Scientist: One patch of this target mixes greasy side chains, two acids and a pair of arginines. How does a single binder surface satisfy all of them? The target is an N-acetyltransferase from Kribbella, and the binder is a nanobody.

Target sequence: MRLATLDDAAALADAYTRSWDHLQRWEPARPSNWFTAEGQRSRLAAALEGLASGRSVPWLLASGDRIVGAVTLSDIVPGPFRNAHLGYWLAADAVGRGLMTMAVEAAAEIADTELKLHRLQASVFVHNAASHAVLERTGFTQIGFAPNYLYIGGRWQDSNLFQRILNDRAPGT
Starting binder sequence: DVQLQASGGGSVQAGGSLRLSCVASQNISDIYFMGWYRQVPGSQRERVALIAGDVTLLAGSVEGRFTISRDNAKNSIYLQMNNLKPEDSAVYYCRAMSRRNYWGQGTQVTVSS

Colleague: Everything said here about structure or binding comes from computational prediction, not from measurement. Numbering runs sequentially along each chain. In the starting pose, the binder's Arg95 and Arg47 form salt bridges with the target's helix acids: Arg95 with Glu105 and Glu109, Arg47 with Glu109. Tyr37 hydrogen-bonds to Glu109. Leu50, Ala52 and Leu57 cover the target's Met102, and Phe33 packs on Thr101, Met102 and Glu105.

Scientist: Trial 1 is Tyr32Asn + Asp54Glu + Leu57Tyr. Tyr32, in CDR1, packs on the target's Thr101 and Arg137 and hydrogen-bonds to Arg137. In CDR2, Leu57 packs on Met1 and Met102, while Asp54 has no steady contact. What happens?

Colleague: The variant is far less likely to bind, by the model, so the template stays as it was. No trustworthy pose emerges, so the new contacts can't be read. Asn is smaller than Tyr and has no ring, which probably leaves Arg137 less covered, but the three mutations aren't separated.

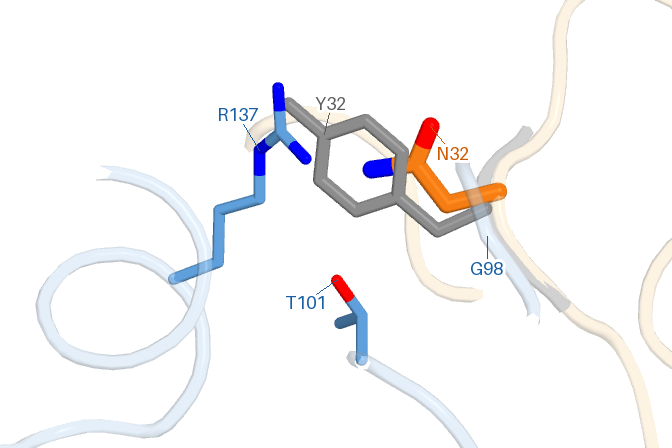
Binder mutation Tyr32Asn (old side chain gray, new orange) laid onto the earlier pose, with target Gly98, Thr101 and Arg137 in blue. The close-ups each come from a single predicted structure, whose polar contacts are dashed; some don't hold up in repeat predictions, and the text doesn't count them.

Scientist: Trial 2 is Asp54Asn + Thr56Ser + Arg95Gln. Only Arg95, in CDR3, has steady contacts: it packs on Glu105 and pairs with both acids. Can a neutral side chain replace it?

Colleague: Not in this company: the trio comes out far behind in the prediction, and the template is unchanged. The interface isn't resolved. Gln carries no charge, so it can't form the salt bridges, and that is a likely contributor.

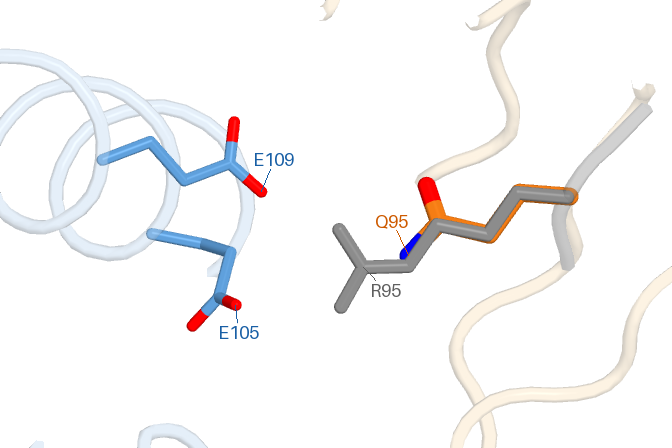
Binder mutation Arg95Gln laid onto the earlier pose, with target Glu105 and Glu109.

Scientist: Trial 3 is Val55Ser + Arg100Gly. Val55, in CDR2, packs on the target's Leu99. Arg100, in CDR3, touches nothing steadily.

Colleague: By the model, this pair is much less likely to bind, and neither mutation is kept. With no dependable pose, the contacts don't explain the drop or say which mutation matters.

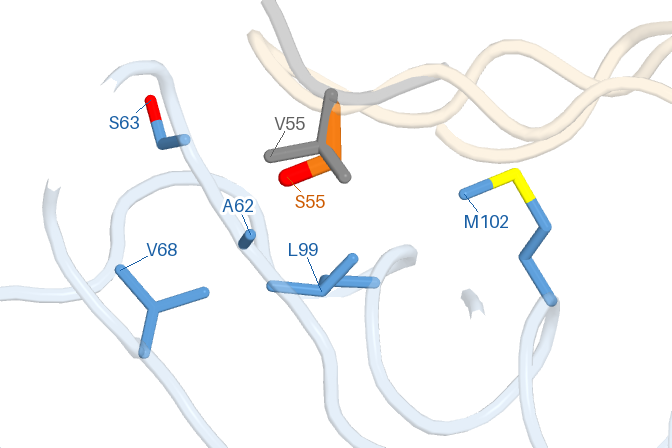
Binder mutation Val55Ser laid onto the earlier pose, with target Ala62, Ser63, Val68, Leu99 and Met102.

Scientist: Trial 4 is Leu50Ile + Leu57Phe, both in CDR2. Leu50 packs on Met102, and Leu57 on Met1 and Met102. Both replacements stay nonpolar, so is greasiness enough?

Colleague: Apparently not. The pair falls far behind in the prediction, with no reliable placement, and the template holds. Since polarity barely changes, side-chain shape is the likelier issue.

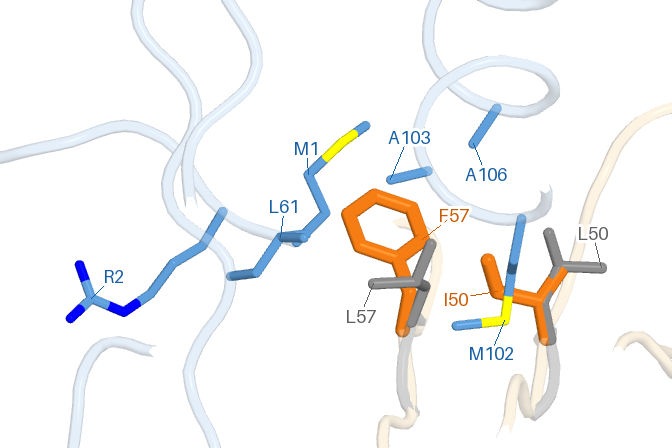
Binder mutations Leu50Ile and Leu57Phe laid onto the earlier pose, with target Met1, Arg2, Leu61, Met102, Ala103 and Ala106.

Scientist: Trial 5 is Leu50Met + Ile51Trp. Leu50 again sits on Met102, and its neighbour Ile51 only grazes that residue.

Colleague: Binding becomes far less likely, by the model, and the template remains. The prediction gives no firm contacts. Trp is much larger than Ile, so crowding is a plausible reason.

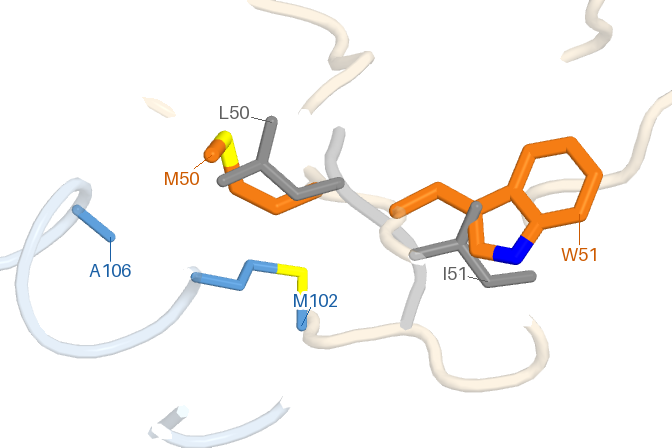
Binder mutations Leu50Met and Ile51Trp, with target Met102 and Ala106.

Scientist: Trial 6 is Asp54Asn + Arg95Tyr. Asp54 still has no steady partner, while Arg95 holds Glu105 and Glu109. Could an aromatic ring do that job?

Colleague: This one also lands far behind in the prediction, so Arg95 and Asp54 both stay. The pose is too uncertain to read. Tyr has a ring but no positive charge to offer the two acids, which probably hurts.

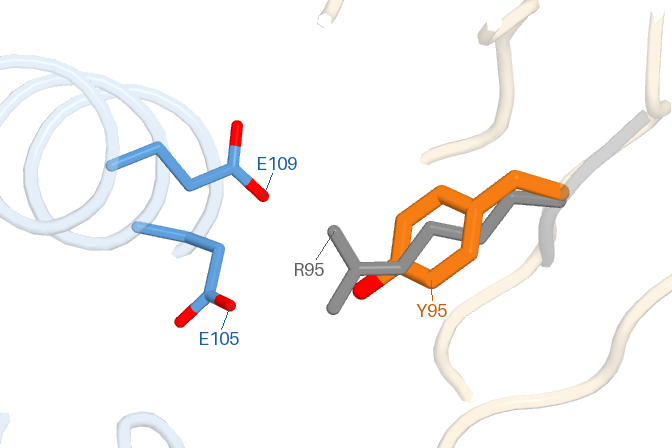
Binder mutation Arg95Tyr laid onto the earlier pose, with target Glu105 and Glu109.

Scientist: Trial 7 is Gly53Asp + Val55Ser, both in CDR2. Gly53 has no steady contact, and Val55 packs on Leu99.

Colleague: The pair comes out ahead in the prediction, and both mutations enter the template. Ser55 still packs on Leu99, and Asp53 makes no steady contact. Elsewhere, Tyr32 lets go of Thr101 and Arg47 lets go of Ile110, so the contacts don't account for the gain. The added negative charge may suit a loop that carries the target's Arg97, but that is only an inference.

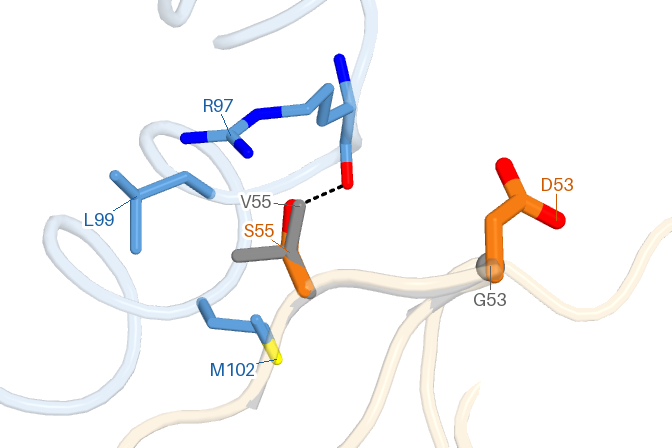
Binder mutations Gly53Asp and Val55Ser, with the old binder laid onto the new pose and target Arg97, Leu99 and Met102 shown.

Scientist: Trial 8 is Tyr32Phe + Leu50Thr + Leu57Val. In the new template Tyr32 packs on Arg137, Leu50 on Met102, and Leu57 on Met1, Met102 and Ala103.

Colleague: The model rates this trio far less likely to bind, and the template from trial 7 stands. No clear interface forms. Thr and Val are both smaller than Leu, so weaker cover over the methionines is a reasonable guess.

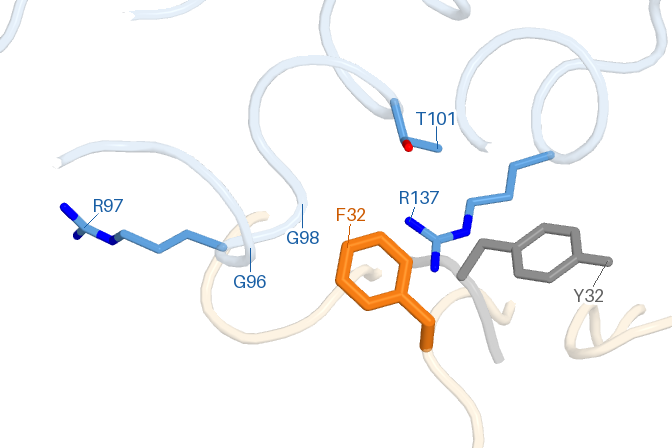
Binder mutation Tyr32Phe, with target Gly96, Arg97, Gly98, Thr101 and Arg137.

Scientist: Trial 9 goes the other way in size: Ala52Leu + Ser55Phe + Ser98Gly. Ala52 packs on Gly98 and Met102, Ser55 on Leu99, and the binder's Ser98 on nothing steady.

Colleague: It comes out behind in the prediction, though not drastically, and the template is kept. This time there are contacts to read. Leu52 adds Leu99, Phe55 adds Ser63 and Val68, and Tyr32 regains Thr101, but Leu57 loses Met102. The bulkier residues may gain surface at the expense of that central packing.

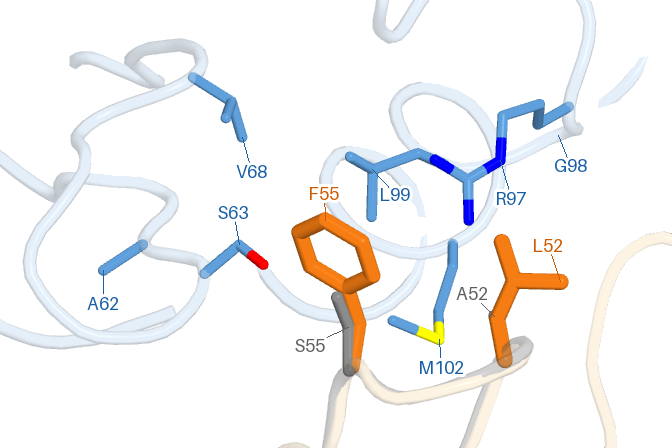
Binder mutations Ala52Leu and Ser55Phe, with the old binder laid onto the new pose and target Ala62, Ser63, Val68, Arg97, Gly98, Leu99 and Met102 shown.

Scientist: Trial 10 is Ala52Leu + Ser55Val + Leu57Tyr. The old residues touch Gly98 and Met102, then Leu99, then Met1, Met102 and Ala103.

Colleague: Here the model's estimate drops a long way, making binding much less likely, and the template doesn't move. No contacts can be trusted. All three replacements are larger than what they replace, so crowding in CDR2 may be the problem.

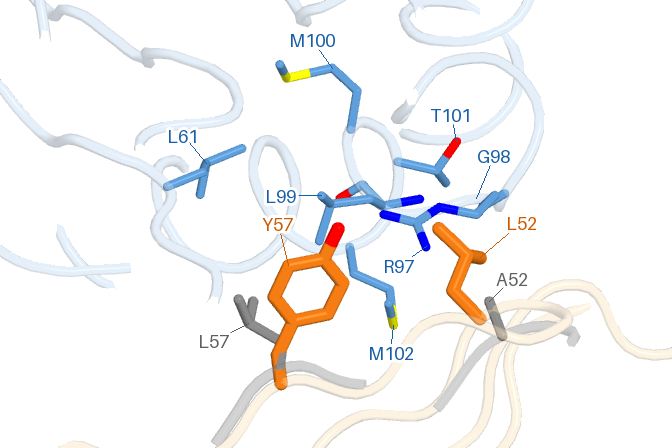
Binder mutations Ala52Leu and Leu57Tyr laid onto the earlier pose, with target Leu61, Arg97, Gly98, Leu99, Met100, Thr101 and Met102.

Scientist: Trial 11 is Tyr32Arg + Ala52Asn. Tyr32 packs on Arg137, and Ala52 on Gly98 and Met102.

Colleague: Far behind in the prediction, without a settled pose; both old residues stay. Arg32 would bring a positive charge towards the target's own Arg137, and like charges repel.

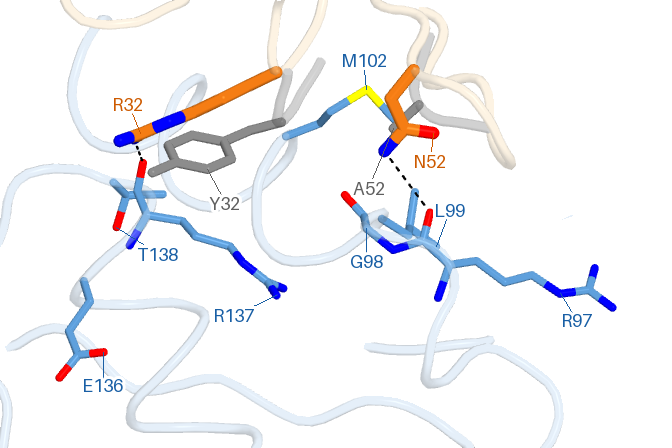
Binder mutations Tyr32Arg and Ala52Asn, with target Arg97, Gly98, Leu99, Met102, Glu136, Arg137 and Thr138.

Scientist: Trial 12 is Tyr32Leu + Ser55Asp. The old contacts are Arg137 for Tyr32 and Leu99 for Ser55.

Colleague: The pair is far less likely to bind, by the model, and is dropped. Yet Leu32 still packs on Arg137 and Asp55 on Leu99. The listed contacts simply don't explain the fall.

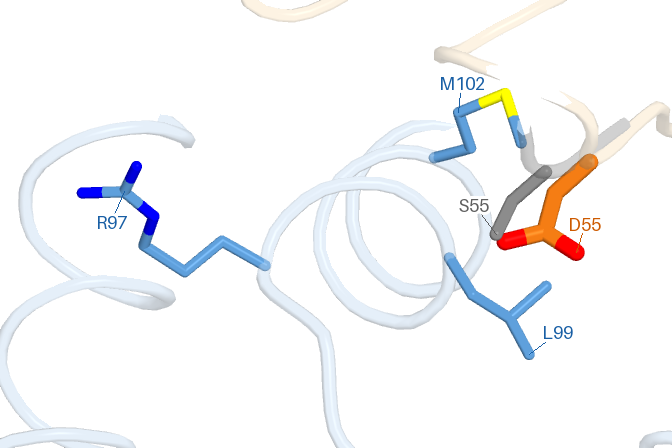
Binder mutation Ser55Asp, with target Arg97, Leu99 and Met102.

Scientist: Trial 13 is Ser29Ala + Ile31Phe + Met97Lys. The first two, in CDR1, have no steady contact. Met97, in CDR3, just brushes Arg137.

Colleague: The trio comes out far ahead in the prediction, and all three join the template. Ala29 and Phe31 still make no steady contact, and Lys97 only brushes Arg137, so direct contacts don't explain the gain. In this new template's pose, Asp54 forms a salt bridge with the target's Arg97, and Ser55 hydrogen-bonds to that residue's backbone.

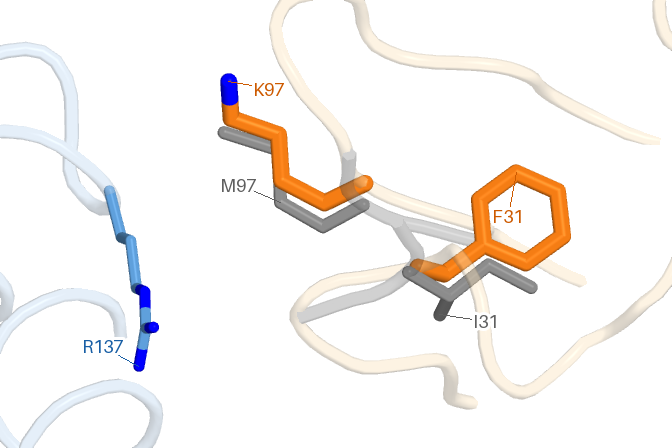
Binder mutations Ile31Phe and Met97Lys, with target Arg137.

Scientist: Trial 14 is Asp54Gly + Leu57Gly. That puts the Arg97 salt bridge at stake, along with Leu57's packing on Met1 and Met102.

Colleague: Binding becomes far less likely, by the model, and the trial 13 template stays. Gly54 hardly meets Arg97, and Gly57 hardly meets Met102. Glycine has no side chain to supply either charge or greasy cover, which fits the loss.

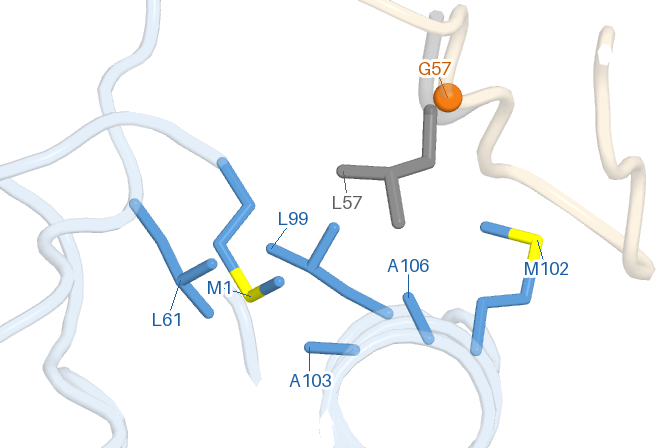
Binder mutation Leu57Gly, with target Met1, Leu61, Leu99, Met102, Ala103 and Ala106.

Scientist: Trial 15 is Ala52Ile + Asn101Asp. Ala52 packs on Gly98 and Met102, and the binder's Asn101 is free of steady contacts.

Colleague: It falls far behind in the prediction, so neither is adopted. Ile52 adds Thr101 and Leu50 adds Glu105, but Phe33 loses Thr101 and Met102, and Ser55 loses Leu99. The larger Ile may be displacing its neighbours.

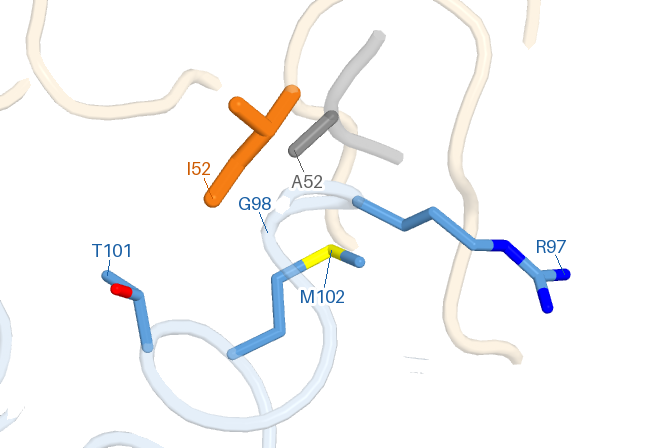
Binder mutation Ala52Ile, with target Arg97, Gly98, Thr101 and Met102.

Scientist: Trial 16 is Phe33Leu + Asp54Arg + Ser55Ala. Phe33 packs on Thr101, Met102 and Glu105. Asp54 pairs with Arg97, and Ser55 bonds to that residue's backbone and packs on Leu99.

Colleague: The model makes this much less likely to bind, and the template is untouched. Leu33 loses Thr101, Arg54 has no steady contact, and Ala55 keeps only Leu99. Swapping an acid for a base opposite Arg97 probably turns attraction into repulsion.

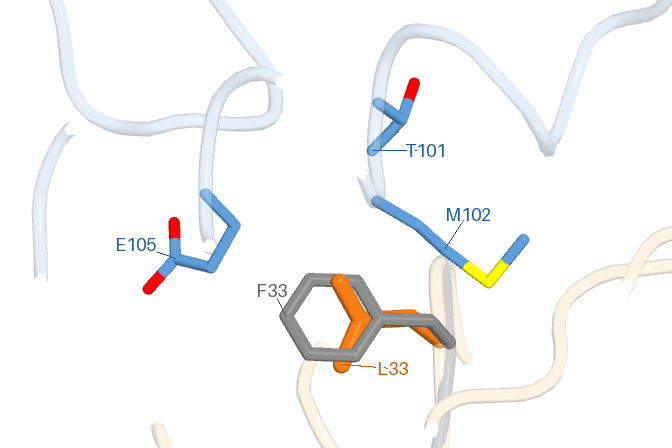
Binder mutation Phe33Leu, with target Thr101, Met102 and Glu105.

Scientist: So which design finishes best?

Colleague: The trial 13 template, predicted to be far ahead of the start. It carries Ser29Ala, Ile31Phe, Gly53Asp, Val55Ser and Met97Lys.

Final binder sequence: DVQLQASGGGSVQAGGSLRLSCVASQNIADFYFMGWYRQVPGSQRERVALIADDSTLLAGSVEGRFTISRDNAKNSIYLQMNNLKPEDSAVYYCRAKSRRNYWGQGTQVTVSS

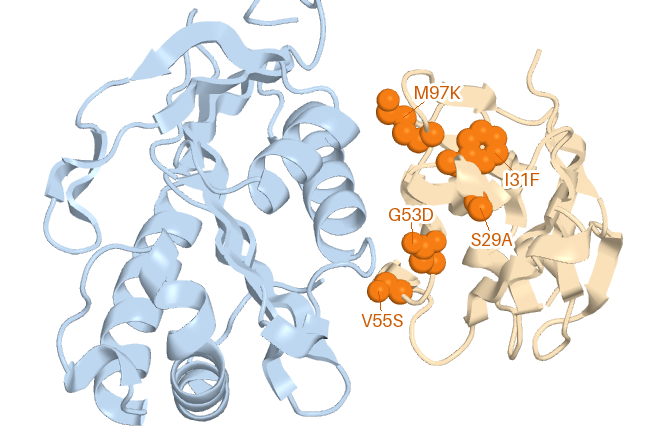
The whole final complex, with the target pale blue, the binder pale orange, and the side chains that differ from the start as orange spheres.

Scientist: What does this target want from a binder?

Colleague: The predictions favor a positive charge facing Glu105 and Glu109. Arg95 provides it, and both neutral replacements fall far behind, though each came with Asp54Asn. Arg47 and Tyr37 also engage Glu109, but were never varied. Around Met102, keep Leu50 and Leu57: every replacement tried, larger or smaller, sits in a losing combination. Keep position 52 small, as Leu, Ile and Asn all appear only in losing trials. Phe33 suits the Thr101 and Met102 edge, with Leu its only tested substitute.

At the loop, an acid at position 54 suits Arg97, so avoid a base there. Ser55 can reach the same residue's backbone, but Val55Ser loses in one pairing and wins in another, so its partners matter. Keep Tyr32 beside Arg137; Asn, Phe, Arg and Leu all lose in combination. Every trial joins at least two mutations, so these are leanings for single positions, not proofs. The gains from trials 7 and 13 belong to their sets, and the contacts don't fully explain either.